# Designing an antibody Fv against Roseateles glutaredoxin

Target, glutaredoxin from Roseateles: MNTFRKTWLPLIVVAALAWGAAWGLRSWQAADQASRLQAAVKPGDIVMLSSTTCYFCAKARSWLNAHAVPHRECFIETDAACLAQFQALQAQGTPTFVVRGRRVVGFDREAILAALEP

Starting Fv, with heavy chain (HC) and light chain (LC) each numbered sequentially: VH: EVQLVQSGAEVKKPGASVKVSCKASGYTSTQYYFYWVRQAPGQGLEWIGEIYNLDGDANFNEKFKSRATLTVDTSTSTAYLELSSLRSEDTAVYYCARQDFEPYWGQGTLVTVSS VL: DIQMTQSPSSLSASVGDRVTITCKASQNIKGFLAWFQQKPGKAPKGLIRSADILESGVPSRFSGSGSGTDFTLTISSLQPEDFATYYCQQYYDDPWTFGQGTKVEIK

Computed backbone of the complex, before any changes:
């Protein structure tokens, strides 16, 4: 009995600490990404090619708005220029971002930040 | 087949906390949101909040923000809602839903708060 | 927050009737609108997404229309299993909000 508790209890504690550390790292990364985007993005830098059938597009919009990141959104269903741009980029799905003219697939905040670099 | 199975009904006293689980199965996507909705007896639907599985990013209806905690365990595809400082007005059926292509709802968990 | 207002709050109808329910958003939500059906004691069931796209397995008698602020759910020929409460829901921005519901009752 003591051997079982001595063997398994440390493993349970390590697992709990690993989960807490992973959660903390994810939270820090999100806040860091927001701060970096707020510092780097200028009006006109970010265009989201969006769709009303795309739930992740709605979530990307909510995130960008909540962190005051400038962006423009167009909808491929109702905007012929938006659809034309989507097709010209050979985009495979929504959201697709155009960041200073560079294509980013999905709401990938690190890829968006990378596309903002000279 | 896509399924969301929630934990069983709970009876709590005012001031206590409750933690409701929601286990997803049958999905193929690796990126998704869990969201939570409640319905008080005889009332409409009220959105509590949501959580993204990959980074744990959670958003809340302001009404619940101070008392609600959302977590997800990606290894088990299980989402959790914890609601603290319970009041009788929190008596409701709590639903989880998972949104990646089309919404699927759990069966609901009745939480009764009574003294 | 985006407020969703349904009309009517309730209605009585007979099998075979054409039923129309409206939903109005307090601001432009484009086409980010869903419709749900709920029967007593059951979880809501998705009917329509993107204002006009039927979810899998939903009978073709259900249809949705509208964009911007004004949306409509239509049941072309009401069936016995369609007596339920119907909710619209916007998913354009957080918090996601529901209409107050429309109860469809047998006449």
């Amino acid at each position: 009995m003591n051997t079982f508790r001595k063997t398994w209890l440390p493993l349970i504690v390590v697992a709990a600490l690993a989960w807490g550390a992973a959660w903390g790292l994810r939270s820090w990364q999100a806040a860091d990404q927001a701060s970096r985007l707020q510092a780097a993005v200028k009006p006109g830098d970010i265009v989201m090619l969006s769709s009303t059938t795309c739930y992740f597009c709605a979530k990307a919009r909510s995130w960008l708005n909540a962190h005051a990141v400038p962006h423009r959104e167009c909808f491929i269903e109702t905007d012929a220029a938006c659809l034309a741009q989507f097709q010209a980029l050979q985009a495979q799905g929504t959201p697709t971002f155009v960041v200073r003219g560079r294509r980013v697939v999905g709401f990938d905040r690190e890829a968006i930040l990378a596309a903002l670099e000279p | 087949e896509v399924q969301l199975v929630q934990s069983g009904a709970e009876v709590k006293k005012p001031g206590a906390s409750v933690k409701v689980s929601c286990k997803a199965s049958g999905y193929t996507s690796t990126q998704y949101y869990f969201y939570w909705v409640r319905q008080a007896p005889g009332q409409g639907l009220e959105w509590i909040g949501e959580i993204y599985n990959l980074d744990g990013d959670a958003n809340f209806n302001e009404k619940f923000k101070s008392r609600a905690t959302l977590t997800v365990d990606t290894s088990t595809s299980t989402a959790y809602l914890e609601l603290s400082s319970l009041r009788s007005e929190d008596t409701a059926v709590y639903y989880c839903a998972r949104q990646d292509f089309e919404p699927y709802w759990g069966q609901g968990t009745l939480v009764t708060v009574s003294s | 927050d985006i407020q969703m207002t349904q009309s009517p709050s309730s209605l009585s109808a007979s099998v075979g009737d054409r039923v129309t329910i409206t939903c109005k958003a307090s601001q432009n939500i484009k086409g980010f609108l869903a419709w749900f059906q709920q029967k007593p004691g059951k979880a809501p069931k998705g009917l329509i997404r993107s204002a006009d796209i039927l979810e899998s397995g939903v009978p073709s008698r259900f249809s949705g229309s509208g964009s911007g602020t004004d949306f409509t759910l239509t049941i072309s020929s009401l069936q016995p299993e369609d007596f339920a409460t119907y909710y619209c829901q916007q998913y354009y921005d957080d918090p996601w909000t529901f209409g107050q519901g429309t109860k469809v009752e047998i006449k």

All structures and binding changes described here were predicted by computer, and none was measured in the lab.

## The light chain's CDR-L1 and CDR-L3

The first step was LC F32L. In CDR-L1 of the starting design, Phe32 packed against the target's Thr52, Ala58, Arg61 and Phe75. With leucine introduced, the predicted verdict for binding was severe impairment, and the starting design remained the incumbent, the best design so far. The variant could not be placed on the target with confidence. Leucine is hydrophobic too, but it probably lacked the broad, flat face needed to span a patch assembled from loop, helix and strand.

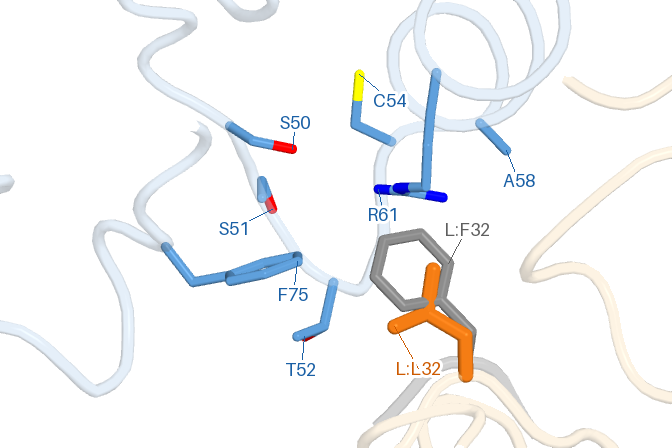
LC F32L near the target's Thr52, Ala58, Arg61 and Phe75, with the old side chain in gray, the new one in orange and target residues in blue. Each close-up shows one of several predicted models, with close polar atoms joined by dashes; the discussion ignores those that don't recur across predictions.

Next came LC D93E in CDR-L3, where Asp93 made a hydrogen bond to the target's Ser62. The change was predicted to be about neutral for binding and was not kept. The longer glutamate only grazed Ser62, while HC Asp57 gained a salt bridge to the target's Arg109. Either the lost bond had been worth little or the new pairing made up for it.

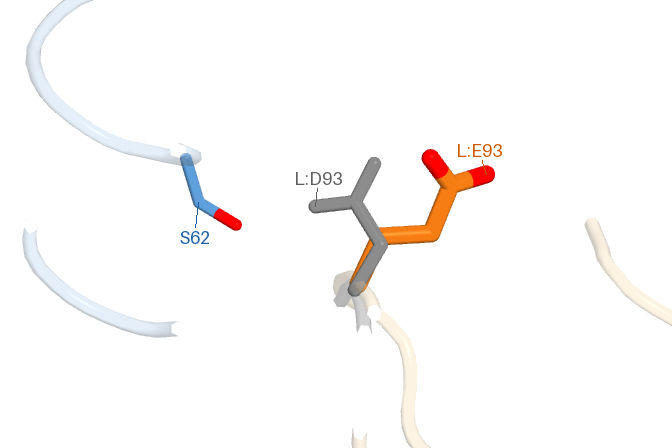
LC D93E beside the target's Ser62, with the old binder superimposed on the new pose.

The third step, LC D94Y, replaced the neighboring aspartate, which formed a salt bridge with the target's Lys59. It left the Fv a stronger predicted binder and became the incumbent. Tyr94 packed against Ser62. Elsewhere, HC Asp57 gained a hydrogen bond to the target's Trp63 and a salt bridge to Arg109, HC Thr71 met the target's Trp23, and HC Tyr52 left the target's Phe56. Lys59 still had an acidic partner in HC Glu50, so a ring lying against the helix may have been worth more than a second charge. The heavy chain's new contacts could also have contributed.

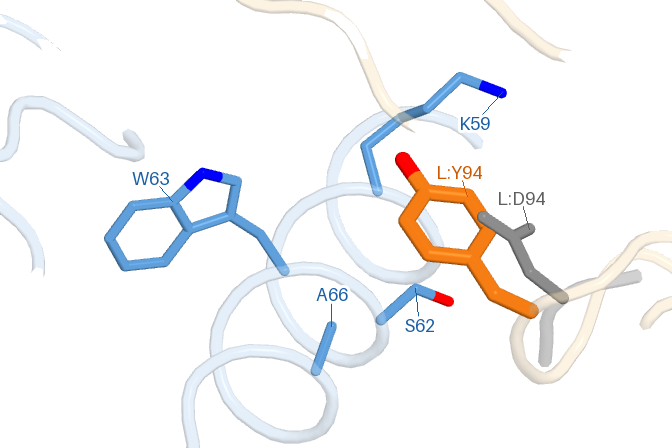
LC D94Y among the target's Lys59, Ser62, Trp63 and Ala66.

## The heavy chain's CDR-H2

HC D57H changed the CDR-H2 aspartate that now bonded to the target's Trp63 and Arg109. The predicted outcome was a large loss of affinity, and the incumbent stood. No reliable pose emerged for the variant. Histidine is bulkier and lacks the negative charge, so it probably made a poor partner for an indole NH and an arginine.

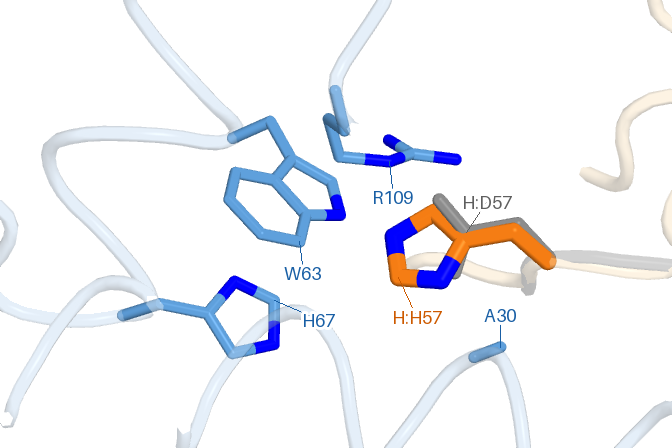
HC D57H laid onto the earlier pose, near the target's Ala30, Trp63, His67 and Arg109.

HC D57E replaced the same aspartate, with its bonds to Trp63 and Arg109, by a longer acid. With glutamate in place, binding was predicted to be badly impaired, and the change was dropped. Again the complex could not be modelled with confidence. Charge alone was evidently not enough. Together, the two variants suggested that the site needed a carboxylate held close to the backbone.

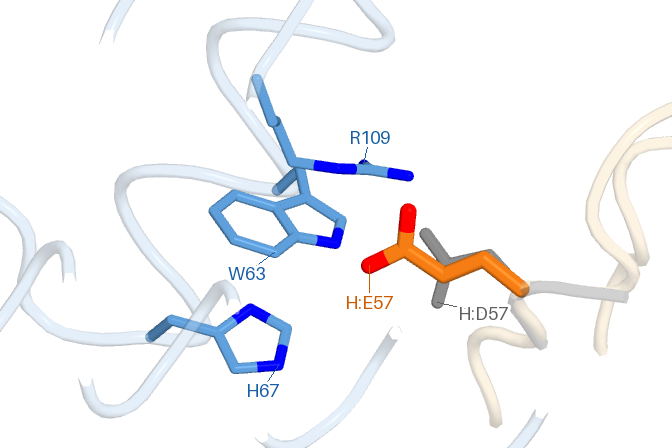
HC D57E laid onto the earlier pose, near the target's Trp63, His67 and Arg109.

The following step was HC Y52D, in the same loop. Tyr52 had by then no consistent contact with the target. The computed verdict was stabilizing for binding, and this variant became the incumbent, carrying LC D94Y with it.

Asp52 made no consistent contact either, but the interface adjusted elsewhere. HC Gln99 packed against the target's Tyr55, LC Tyr91 against Ala58, and LC Tyr94 hydrogen-bonded to Lys59. HC Asp57 lost its salt bridge to Arg109, HC Thr71 left Trp23, and LC Trp96 left Lys59. Removing an idle ring may have let the Fv settle differently, or an added acid may have suited this basic surface, but no direct contact explained the gain. The result also suggested that Asp57 did not depend on that salt bridge for its value.

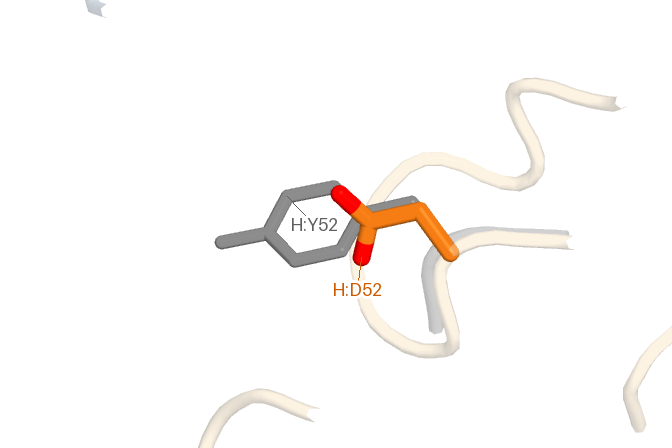
HC Y52D, with no target residue close enough to be drawn.

## Light-chain contacts along the helix and at Phe75

LC D93N returned to Asp93, which in the incumbent packed against and hydrogen-bonded to the target's Asn65. It left the Fv about as good a predicted binder and was not adopted. Asn93 bonded to both Ser62 and Asn65. The backbone of LC Tyr94 also bonded to Ser62, while LC Trp96 traded Tyr55 and Ser62 for Ala58, which LC Tyr91 left. An amide of the same length could apparently stand in for the acid, as is plausible when the partners are uncharged.

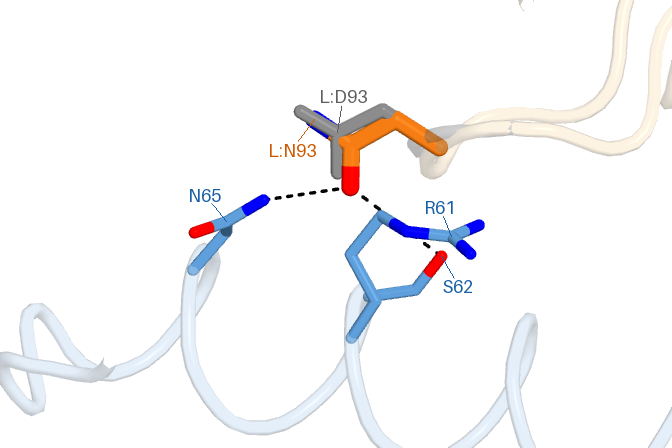
LC D93N beside the target's Arg61, Ser62 and Asn65.

LC K30Y changed a CDR-L1 lysine that rested against the target's Phe75. The predicted outcome was essentially unchanged affinity, so lysine stayed. Tyr30 rested on the same ring, HC Thr71 regained Trp23, and LC Trp96 lost its hydrogen bond to Ser62. The lysine's hydrocarbon stem probably already supplied what packing this position could offer.

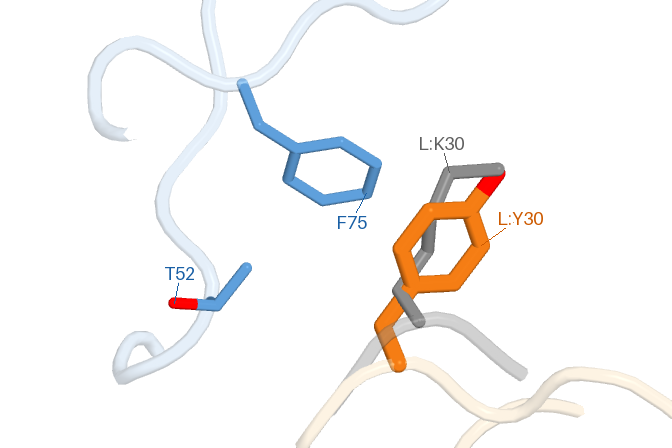
LC K30Y near the target's Thr52 and Phe75.

LC W96Y altered the CDR-L3 tryptophan that packed against the target's Tyr55 and hydrogen-bonded to Ser62. With tyrosine there, the predicted verdict for binding was improvement, and the change joined the other two in a new incumbent. Tyr96 kept a hydrogen bond to Ser62 and packed against both Ser62 and Lys59. LC Tyr91 lost its contact with Ala58, and LC Tyr94 its bond to Lys59. The narrower ring probably fitted better against this turn of helix while still offering the serine a polar group.

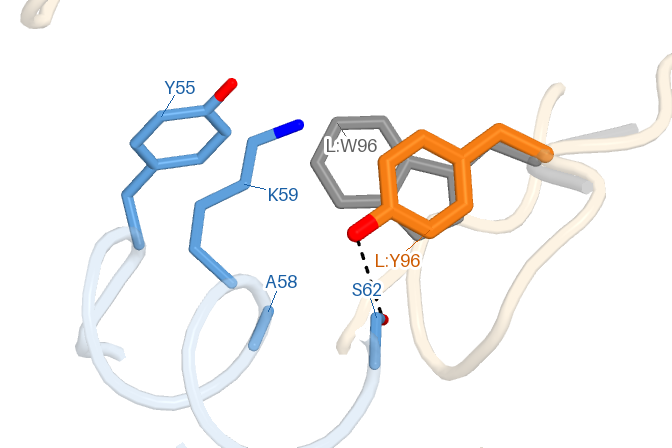
LC W96Y among the target's Tyr55, Ala58, Lys59 and Ser62.

LC Y96I then replaced that tyrosine, which lay against Lys59 and Ser62 and bonded to the latter. The change was computed to be strongly destabilizing for binding and was discarded. Ile96 only brushed Tyr55, and the Fv shifted on the target. HC Glu50 lost Lys59 and HC Asp57 lost its bond to Trp63. New salt bridges from HC Asp52 and Asp55 to Lys59, and packing of HC Tyr35 against Tyr55, did not compensate. Tryptophan and tyrosine had both offered a long aromatic side chain able to hydrogen-bond, and isoleucine's lack of either feature likely unsettled the pose.

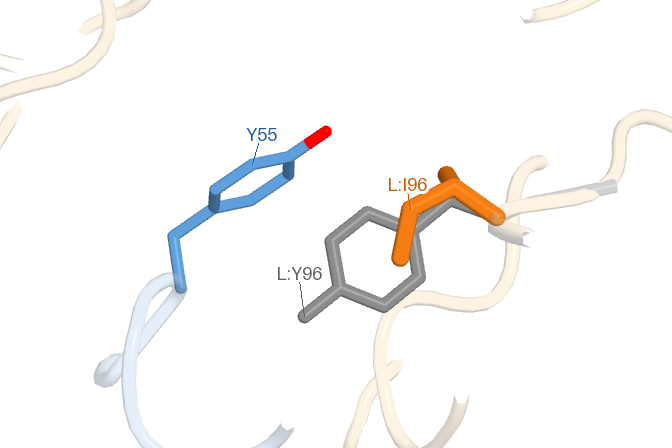
LC Y96I near the target's Tyr55, with the old binder superimposed on the new pose.

LC Y92W enlarged a CDR-L3 residue that packed against the target's Arg61 and bonded to it through the backbone. It left the Fv a roughly equal predicted binder, and the incumbent was retained. Trp92 preserved both interactions and also reached Phe75. A backbone bond can survive a side-chain swap, and either ring could lie along the arginine. As at LC position 30, putting an aromatic against Phe75 seemed to add little.

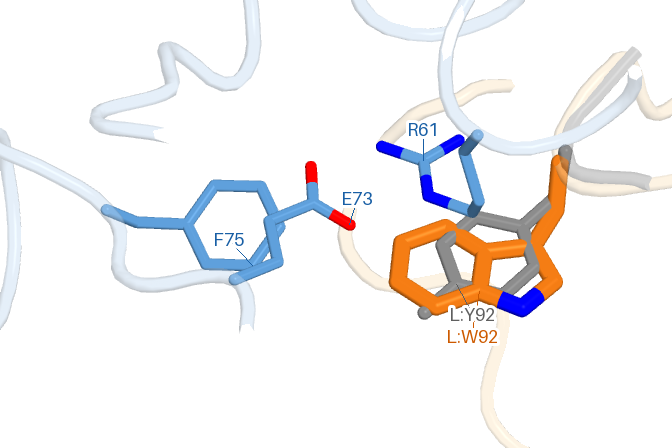
LC Y92W near the target's Arg61, Glu73 and Phe75.

LC Y91F removed the hydroxyl from the adjacent tyrosine, which packed against the target's Tyr55. The predicted outcome was a loss of affinity, so Tyr91 remained. Phe91 no longer packed against Tyr55 and made only glancing contact with Ala58, although HC Gln99 gained a backbone hydrogen bond to Tyr55. The hydroxyl may have helped to position the ring. Tyr91 had bonded to the backbone of the target's Thr52 in the starting design, but that bond was absent from the incumbent and could not readily explain the loss.

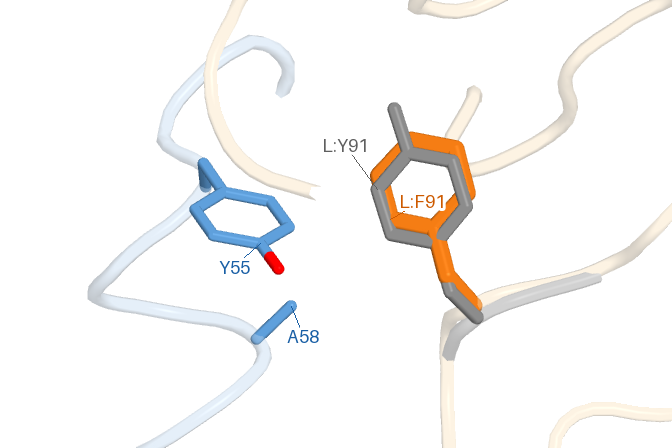
LC Y91F beside the target's Tyr55 and Ala58.

## The Thr52 patch and the surface around Ser62

LC F32N put a small polar residue in place of the phenylalanine that covered the target's Thr52, Ala58, Arg61 and Phe75. With asparagine introduced, the prediction was for greatly impaired binding, and Phe32 was kept. Asn32 managed only a faint contact with Arg61. Since a smaller hydrophobic residue and a smaller polar one had both fared badly, the size and shape of the ring were probably what mattered.

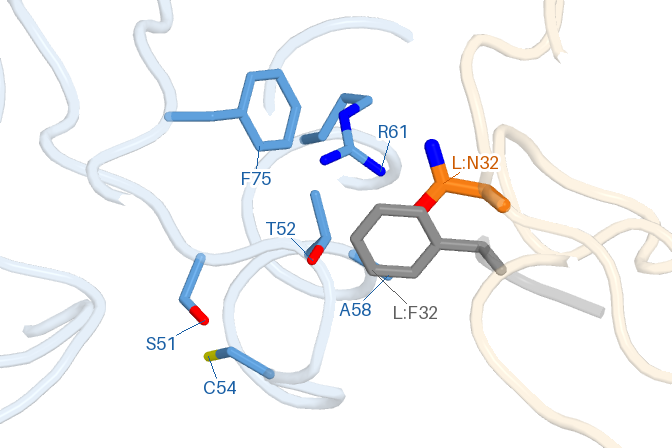
LC F32N among the target's Thr52, Ala58, Arg61 and Phe75.

LC Y94L exchanged the tyrosine that packed against the target's Ser62 for an aliphatic residue. The computed verdict was markedly destabilizing for binding, and the incumbent held. Leu94 still packed against Ser62, but LC Tyr96 no longer did, and HC Asp57 lost its bond to Trp63. New contacts from HC Tyr33 and Asp57 to Arg109, and from HC Gln99 to Tyr55, did not make up the difference. Merely touching Ser62 was not sufficient. Tyrosine, predicted to outdo both aspartate and leucine, may have helped hold the surrounding contacts in register.

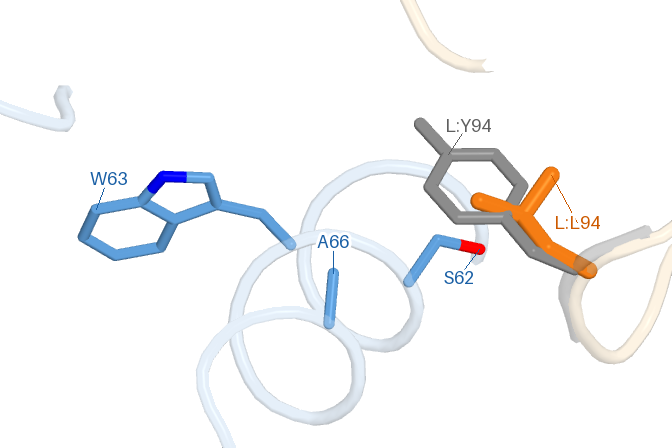
LC Y94L near the target's Ser62, Trp63 and Ala66.

LC D93Q replaced the aspartate that packed against and bonded to the target's Asn65. It left the Fv a much weaker predicted binder and was not kept. Gln93 scarcely reached Ser62, and LC Tyr96 lost both its packing and its hydrogen bond there, while HC Asp73 picked up the target's Trp19. Asparagine had been tolerated, so loss of charge alone was an unlikely cause. Extra length may have disturbed the loop, though the equally long glutamate had been neutral. That step was made on the starting design, before the Asn65 contact appeared, so the explanation remained tentative.

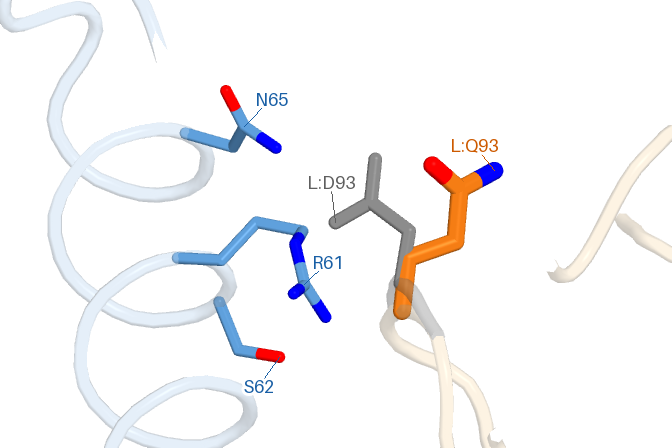
LC D93Q beside the target's Arg61, Ser62 and Asn65.

## The interface as a whole

The best design carried LC D94Y, HC Y52D and LC W96Y. It was predicted to bind far better than the starting Fv, with a confidently modelled interface.

Its sequence: VH: EVQLVQSGAEVKKPGASVKVSCKASGYTSTQYYFYWVRQAPGQGLEWIGEIDNLDGDANFNEKFKSRATLTVDTSTSTAYLELSSLRSEDTAVYYCARQDFEPYWGQGTLVTVSS VL: DIQMTQSPSSLSASVGDRVTITCKASQNIKGFLAWFQQKPGKAPKGLIRSADILESGVPSRFSGSGSGTDFTLTISSLQPEDFATYYCQQYYDYPYTFGQGTKVEIK

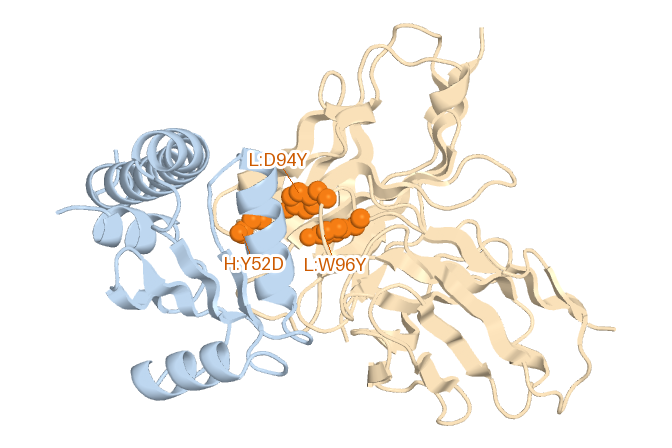
The whole final complex, with the target in pale blue, the binder in pale orange and the side chains that differ from the start as orange spheres.

The predictions favored aromatic light-chain residues spread over the target's helical stretch from Tyr55 to Asn65 and the nearby Thr52 and Phe75. They called for phenylalanine at LC 32 to cover Thr52, Ala58, Arg61 and Phe75, and for tyrosines at LC 91 against Tyr55, LC 94 against Ser62, and LC 96 against Lys59 and Ser62. LC 93 suited a short polar residue, aspartate or asparagine, facing Asn65. There was more latitude at LC 30, which accepted lysine or tyrosine, and at LC 92, which accepted tyrosine or tryptophan.

On the heavy chain, the predictions favored aspartate at HC 57, bonded to the target's Trp63, and aspartate over tyrosine at HC 52. The modelled interface also included salt bridges from HC Glu50 to Lys59 and HC Asp55 to Arg109, with HC Tyr33 against Phe56 and Lys59, HC Gln99 against Tyr55, and LC Ser50 and Ile53 against Thr53. None of those binder positions was varied.

The changes to avoid, according to the predictions, were smaller non-aromatic replacements for the rings at LC 32, 94 and 96, removal of the hydroxyl at LC 91, glutamine at LC 93, and histidine or glutamate at HC 57.